User: The target is Cytohesin 4, with this sequence: MDLCHPEPAELSSGETEELQRIKWHRKQLLEDIQKLKDEIADVFAQIDCFESAEESRMAQKEKELCIGRKKFNMDPAKGIQYFIEHKLLTPDVQDIARFLYKGEGLNKTAIGTYLGERDPINLQVLQAFVDCHEFANLNLVQALRFREGASDLGFGG

The starting minibinder is: MEELIEKFERLAEELEDNEDGDEEERRELIKKLARAVLEIGQNAEEEDDYRIVGESIYILFTLAN

Folding the sequences together gives this model.
């Protein structure tokens, strides 16, 4: 009695071929699973690389701000040029005025020197800077409401 | 120019005297002072005028904060 395996000893030629097809498909599926695992790992690595690059970019931005403030405090026009070149500030009059109004790390005497320069562009910045003081105590919502209700309350602007 | 500077100086003194006063009154004085600085800047023609603009901005910033 050599029947140690109740079923395999009686496989037909058709059943043997089907078993080989099943083994081949199983192998293909395992290879596909491994390939997908590798693709998932690669996607996560790309995400990690992007996040690390963003952190490095923010640190570089802070360094450039520090350098630009020192340059501004020594020579305001060169400081503004540095900020614009490094895309920390746009060459828009309103943007420059708000930046000076906040004054973070900027010497007050240097701000005055910049705004007191005789260049016509600097006079436009001065006007926008003065306007910042008119709206300093209002948030955006309050400013919009004052404008909408000006006829009722007699306020202009 | 001298009239504009005198106007600025009067407003600056008034703001200094109102240091512990009503917050709304202080805010209005700061707005008036800022406008006075702009008037000086708009009328500046000589080098000394621009120096005065710079000094008035320093004073405005100091008193407003």

Reply: All the structures and binding effects discussed here come from computational prediction, not from laboratory measurement.

User: Assume A34D is introduced into the binder. Is binding predicted to drop?

Reply: Yes, it is predicted to drop sharply. A34, in the binder's second helix, rests against the target's V130 and H133, whereas the aspartate variant has no reliable pose. Burying a charge beside valine is probably costly.

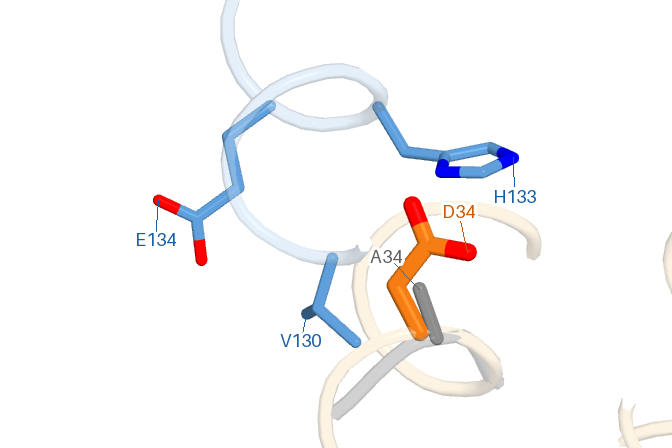
A34D laid onto the parent's pose near target V130, H133 and E134, with the old side chain gray, the new one orange and target residues blue. The close-ups each come from a single predicted structure, whose polar contacts are dashed; the text goes by what most predictions agree on, which may be fewer bonds.

User: Would the A34Q variant be preferred over the parent sequence?

Reply: No, the parent is predicted to bind far better. Glutamine is uncharged, yet it too leaves the binding mode uncertain. Both replacements are larger and more polar than alanine, suggesting that this spot suits a small nonpolar group.

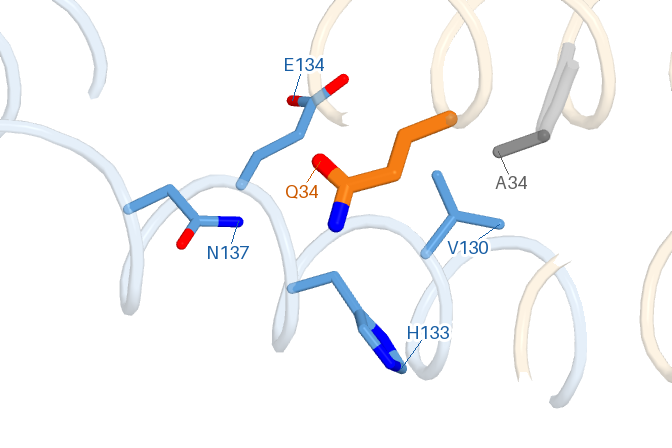
A34Q with target V130, H133, E134 and N137.

User: How does I57M alter recognition of the target?

Reply: Predicted recognition worsens greatly. I57, in the binder's third helix, packs against target G112, L115 and L126. With methionine, no dependable complex emerges. It is still hydrophobic, but its long, flexible chain may fit less well than branched isoleucine.

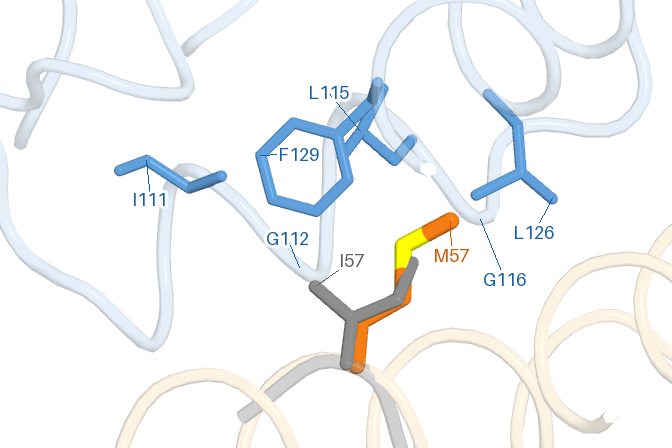
I57M laid onto the parent's pose near target G112, L115 and L126.

User: Is I57F a favourable substitution?

Reply: No, it is predicted to be strongly unfavourable. The aromatic variant also lacks a convincing pose. Together with methionine, this suggests that the target's G112, L115 and L126 require a particular shape as well as hydrophobicity.

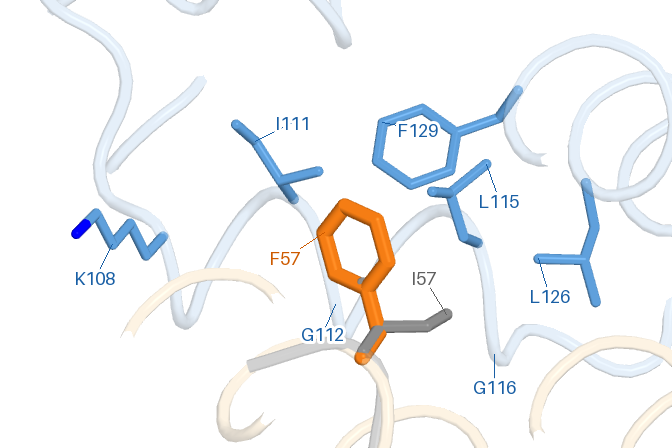
I57F laid onto the parent's pose near target G112, L115, L126 and F129.

User: Suppose Y50F is present. Does this become a poorer binder?

Reply: Yes, it is predicted to be poorer. Y50, in the third helix, lies against target G116 and R118, and phenylalanine keeps that packing. The missing hydroxyl may matter, but the contacts do not show why.

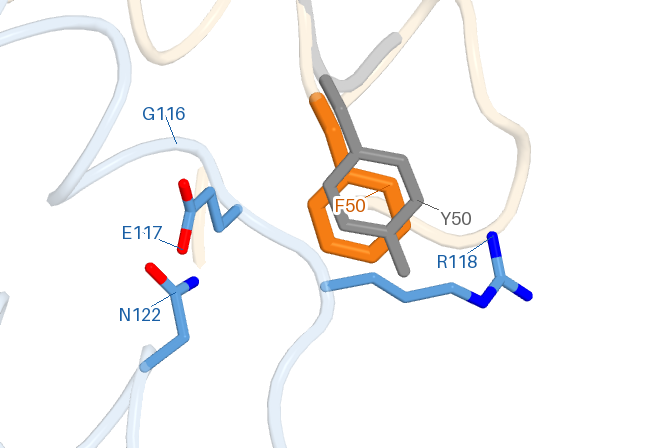
Y50F with target G116, E117 and R118.

User: Tell me whether the G41M variant gains or loses affinity.

Reply: It loses a great deal of predicted affinity. G41, in the second helix, only grazes target L123 and L126, and the methionine variant cannot be placed with confidence. The apparent gap may be too tight for a long side chain.

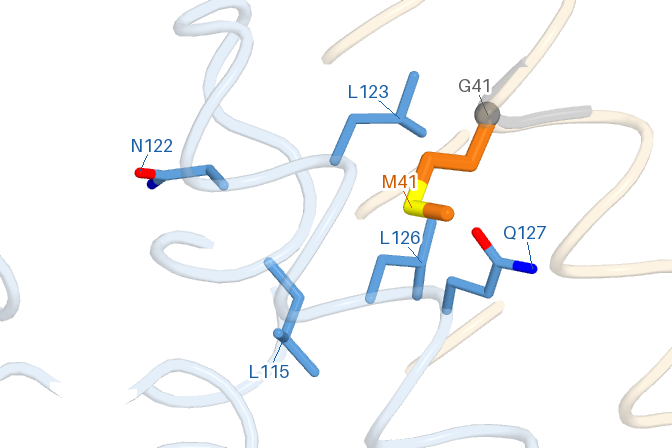
G41M laid onto the parent's pose near target L123 and L126.

User: If V37Y is introduced, is binding expected to drop?

Reply: Yes, a steep drop is expected. V37, also in the second helix, brushes target L126. Tyrosine gives no trustworthy pose, perhaps because its ring crowds the interface or disturbs the binder's own helices.

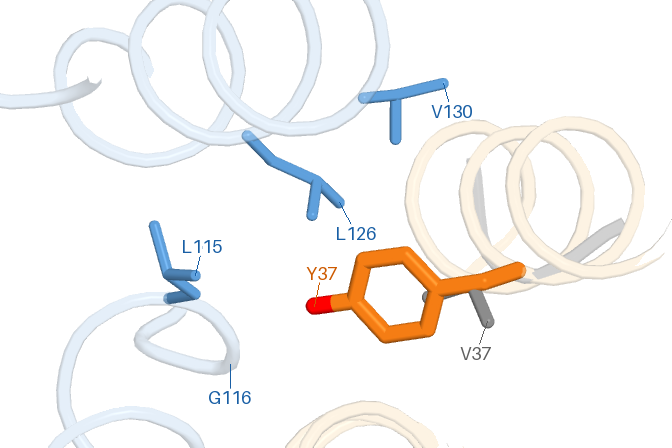
V37Y laid onto the parent's pose near target L115, L126 and V130.

User: Would E45Q be preferred over the parent sequence?

Reply: No, they are predicted to bind about equally, so the parent stays. E45, in the loop between the second and third helices, hydrogen bonds through its backbone to target R118. Glutamine preserves that bond, so the charge appears dispensable.

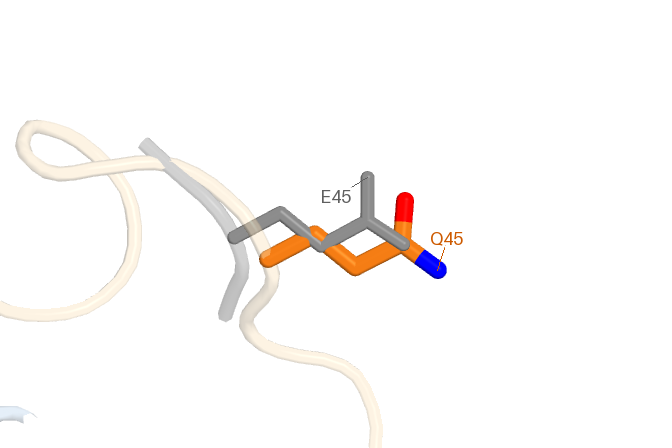
E45Q, with no target residue close enough to be drawn.

User: What does L38I do to recognition?

Reply: Modelled recognition becomes much worse. L38, in the second helix, sits against target L126, Q127 and V130, but the isoleucine variant has no well-defined placement. The two residues are similar in size, so branching nearer the backbone probably spoils the fit or the helix.

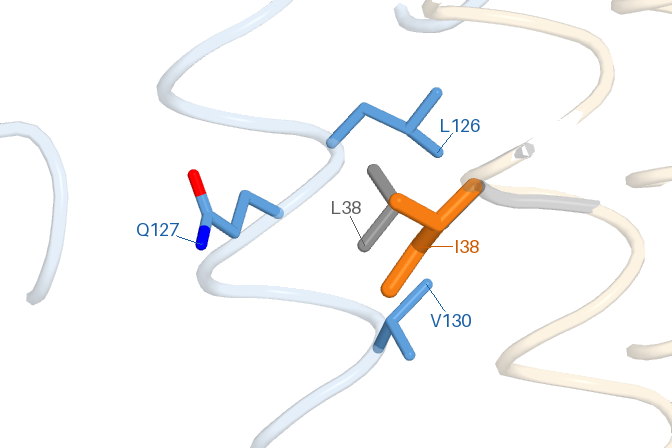
L38I laid onto the parent's pose near target L126, Q127 and V130.

User: Could you say whether Q42M is favourable?

Reply: It is predicted to be unfavourable. Q42, in the second helix, makes only glancing contact with target L123, and so does methionine. The more hydrophobic side chain gains no packing, though that alone does not explain the decline.

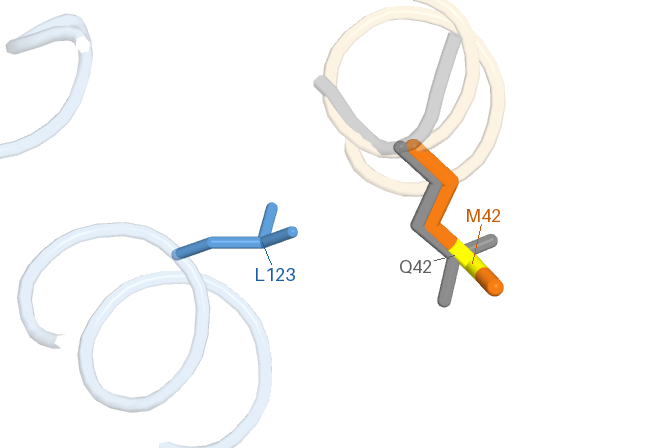
Q42M with target L123.

User: Suppose the binder carries R35H. Is it poorer?

Reply: No, it is predicted to be about as good, and R35 is retained. This second-helix arginine forms a salt bridge with target E134. Histidine instead hydrogen bonds to and packs against that glutamate, which apparently compensates.

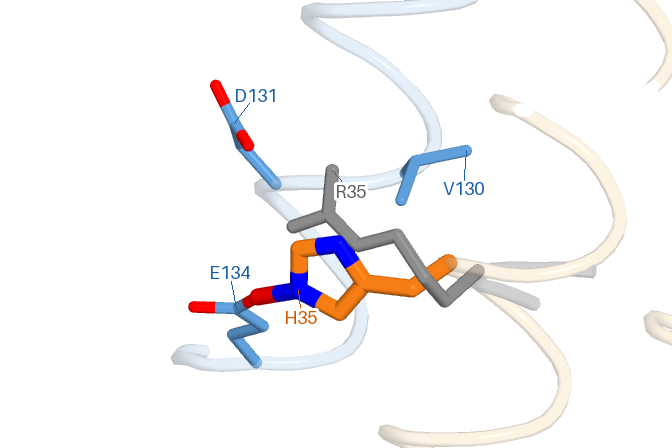
R35H with target V130, D131 and E134.

User: Does the E47D variant gain or lose affinity?

Reply: It gains predicted affinity and becomes the parent sequence. E47, early in the third helix, scarcely reaches target R118, whereas aspartate forms a salt bridge with it, and the binder's pose shifts. The charge is the same, so the shorter side chain probably positions it better.

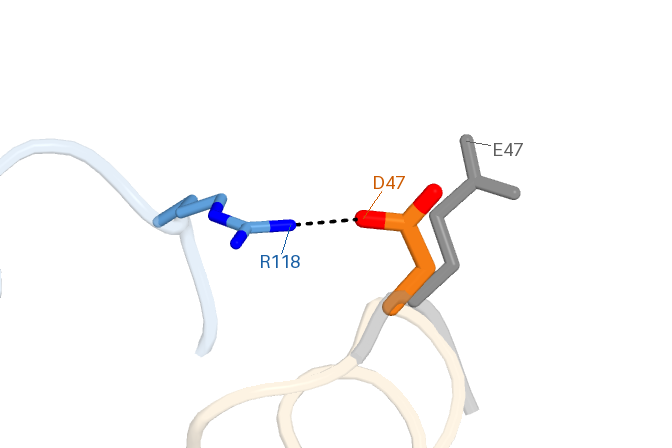
E47D with target R118.

User: Assume S56A is added to this parent. Is binding predicted to drop?

Reply: No, it is predicted to stay level, and the substitution is not kept. Neither serine nor alanine at this third-helix position touches the target consistently, which fits the lack of effect.

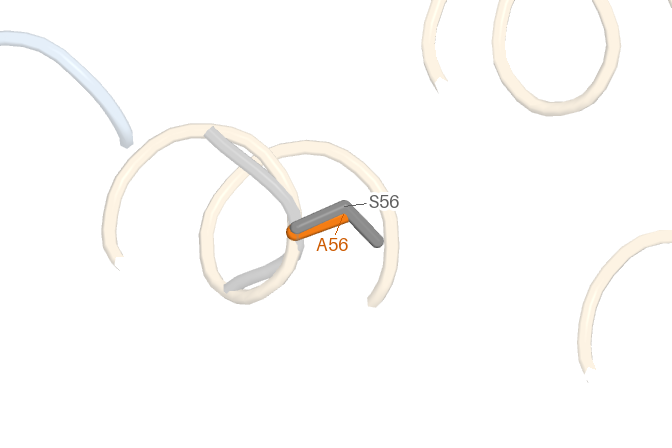
S56A, with no target residue near enough to be drawn.

User: Would Y50L be preferred over the parent sequence?

Reply: No, the prediction favours the parent by a wide margin. Binder Y50 now packs against target G116, E117 and R118, while the leucine variant has no reliable pose. A branched aliphatic group seems a poor stand-in for the flat ring with its polar tip.

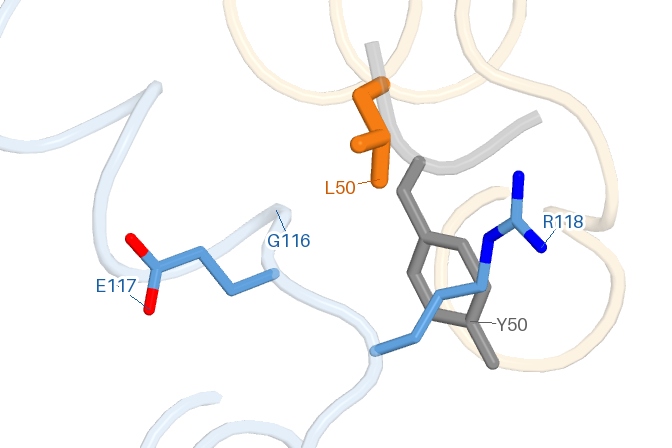
Y50L with target G116, E117 and R118.

User: How does Y50A alter recognition?

Reply: Predicted recognition worsens. Alanine only skims target G116 and R118, the packing against E117 is gone, and the pose shifts. Lost surface is a plausible cause, but size cannot be the whole story, since leucine fares worse and phenylalanine also falls short of tyrosine.

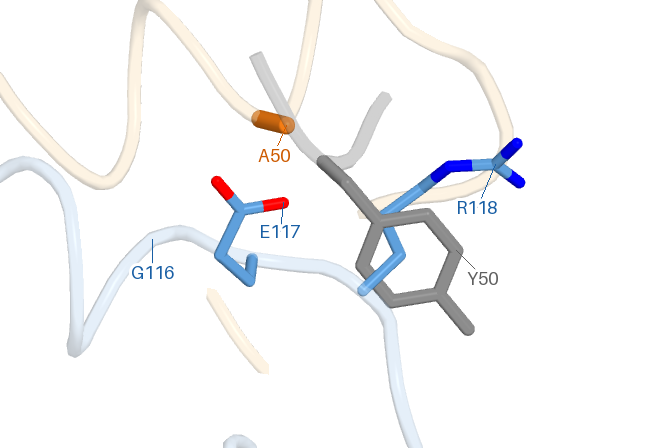
Y50A with target G116, E117 and R118.

User: Is E45P favourable for binding?

Reply: No, it is computed to be highly unfavourable. The parent's loop makes a backbone hydrogen bond to target R118, and with proline the whole pose becomes uncertain. Proline restricts the backbone and lacks an amide hydrogen. Since glutamine is tolerated, the backbone probably matters more here than the side chain.

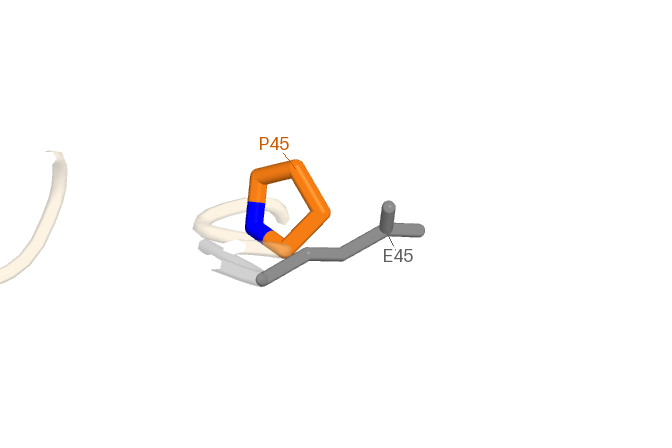
E45P laid onto the parent's pose, with no target residue close enough to be drawn.

User: Suppose G54K is present. Does the binder become poorer?

Reply: No, it is predicted to be better, and G54K joins E47D in the parent sequence. G54, in the third helix, makes only faint contact with target G112, T113 and G116, while lysine packs against them. The pose shifts, and binder Y50 loses its packing on target G116, as does binder I57 on target F129.

The target's glycines probably leave room for lysine's long hydrocarbon stem, and replacing the binder's glycine may also steady its helix.

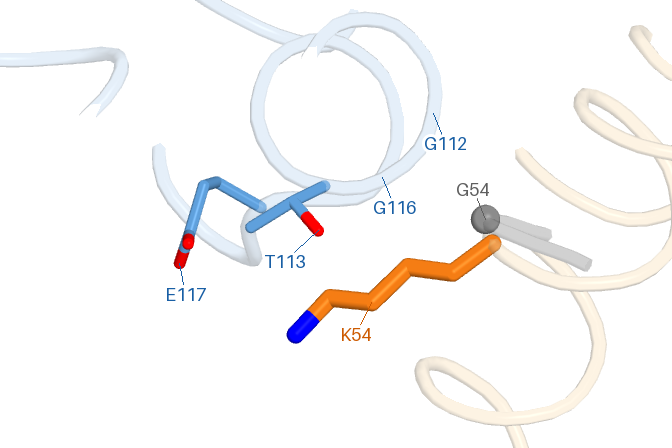
G54K with target G112, T113, G116 and E117.

User: Tell me whether F61Q gains or loses affinity.

Reply: It gains affinity in the prediction and is carried forward. F61, late in the third helix, packs against target Y101, K108, I111 and F129. Glutamine gives up Y101, keeps the rest and adds a hydrogen bond to the backbone of K108. That bond plausibly outweighs the lost aromatic surface.

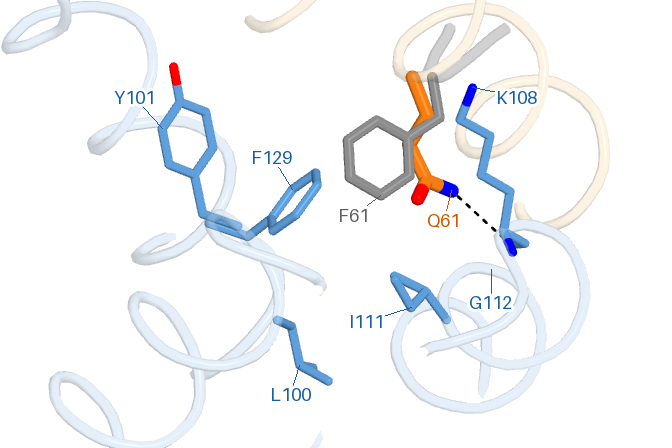
F61Q with target Y101, K108, I111 and F129.

User: Assume R35K is introduced. Is binding expected to drop?

Reply: No, it is expected to hold roughly steady, so arginine stays. In this parent, R35 forms salt bridges with target D131 and E134, and lysine keeps only the one with E134. As with histidine, a polar partner for E134 seems sufficient.

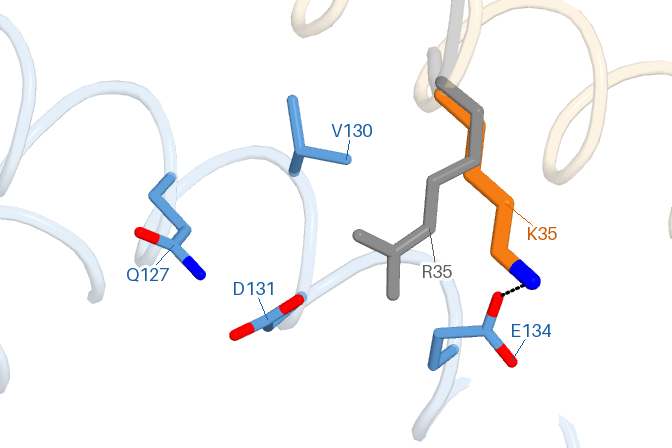
R35K with target D131 and E134.

User: Which design is best overall, and what does this target want from a binder?

Reply: The best is E47D+G54K+F61Q, which has a confidently modelled interface and is predicted to bind far better than the starting design: MEELIEKFERLAEELEDNEDGDEEERRELIKKLARAVLEIGQNAEEDDDYRIVKESIYILQTLAN

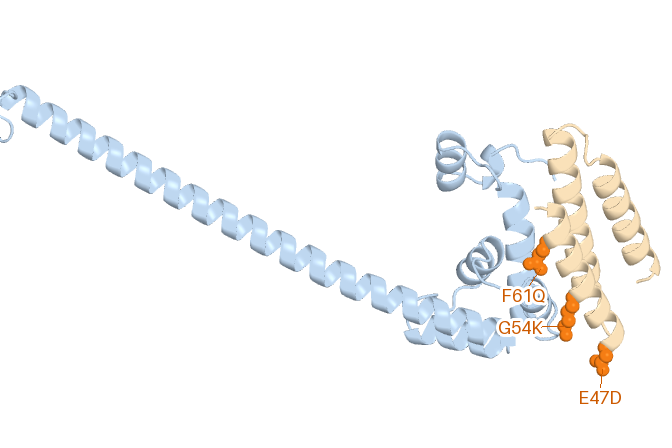
The whole final complex, with the target pale blue, the binder pale orange and the side chains that differ from the start as orange spheres.

The predictions favour a closely fitted nonpolar centre: binder A34 against target V130 and H133, binder L38 against target L126, Q127 and V130, and binder I57 against target G112, L115 and L126.

Around that centre, they favour well-placed polar residues. Target R118 is best served by aspartate at binder position 47, tyrosine at 50 and a backbone hydrogen bond from the loop at 45. Lysine at 54 covers the target's glycine-rich surface, and glutamine at 61 bonds to the backbone of target K108. Position 35 accepts arginine, lysine or histidine opposite target E134.

The predictions argue against larger polar residues at 34, bulky ones at 37 or 41, methionine at 42, proline at 45, and even the conservative-looking hydrophobic swaps tried at 38, 50 and 57.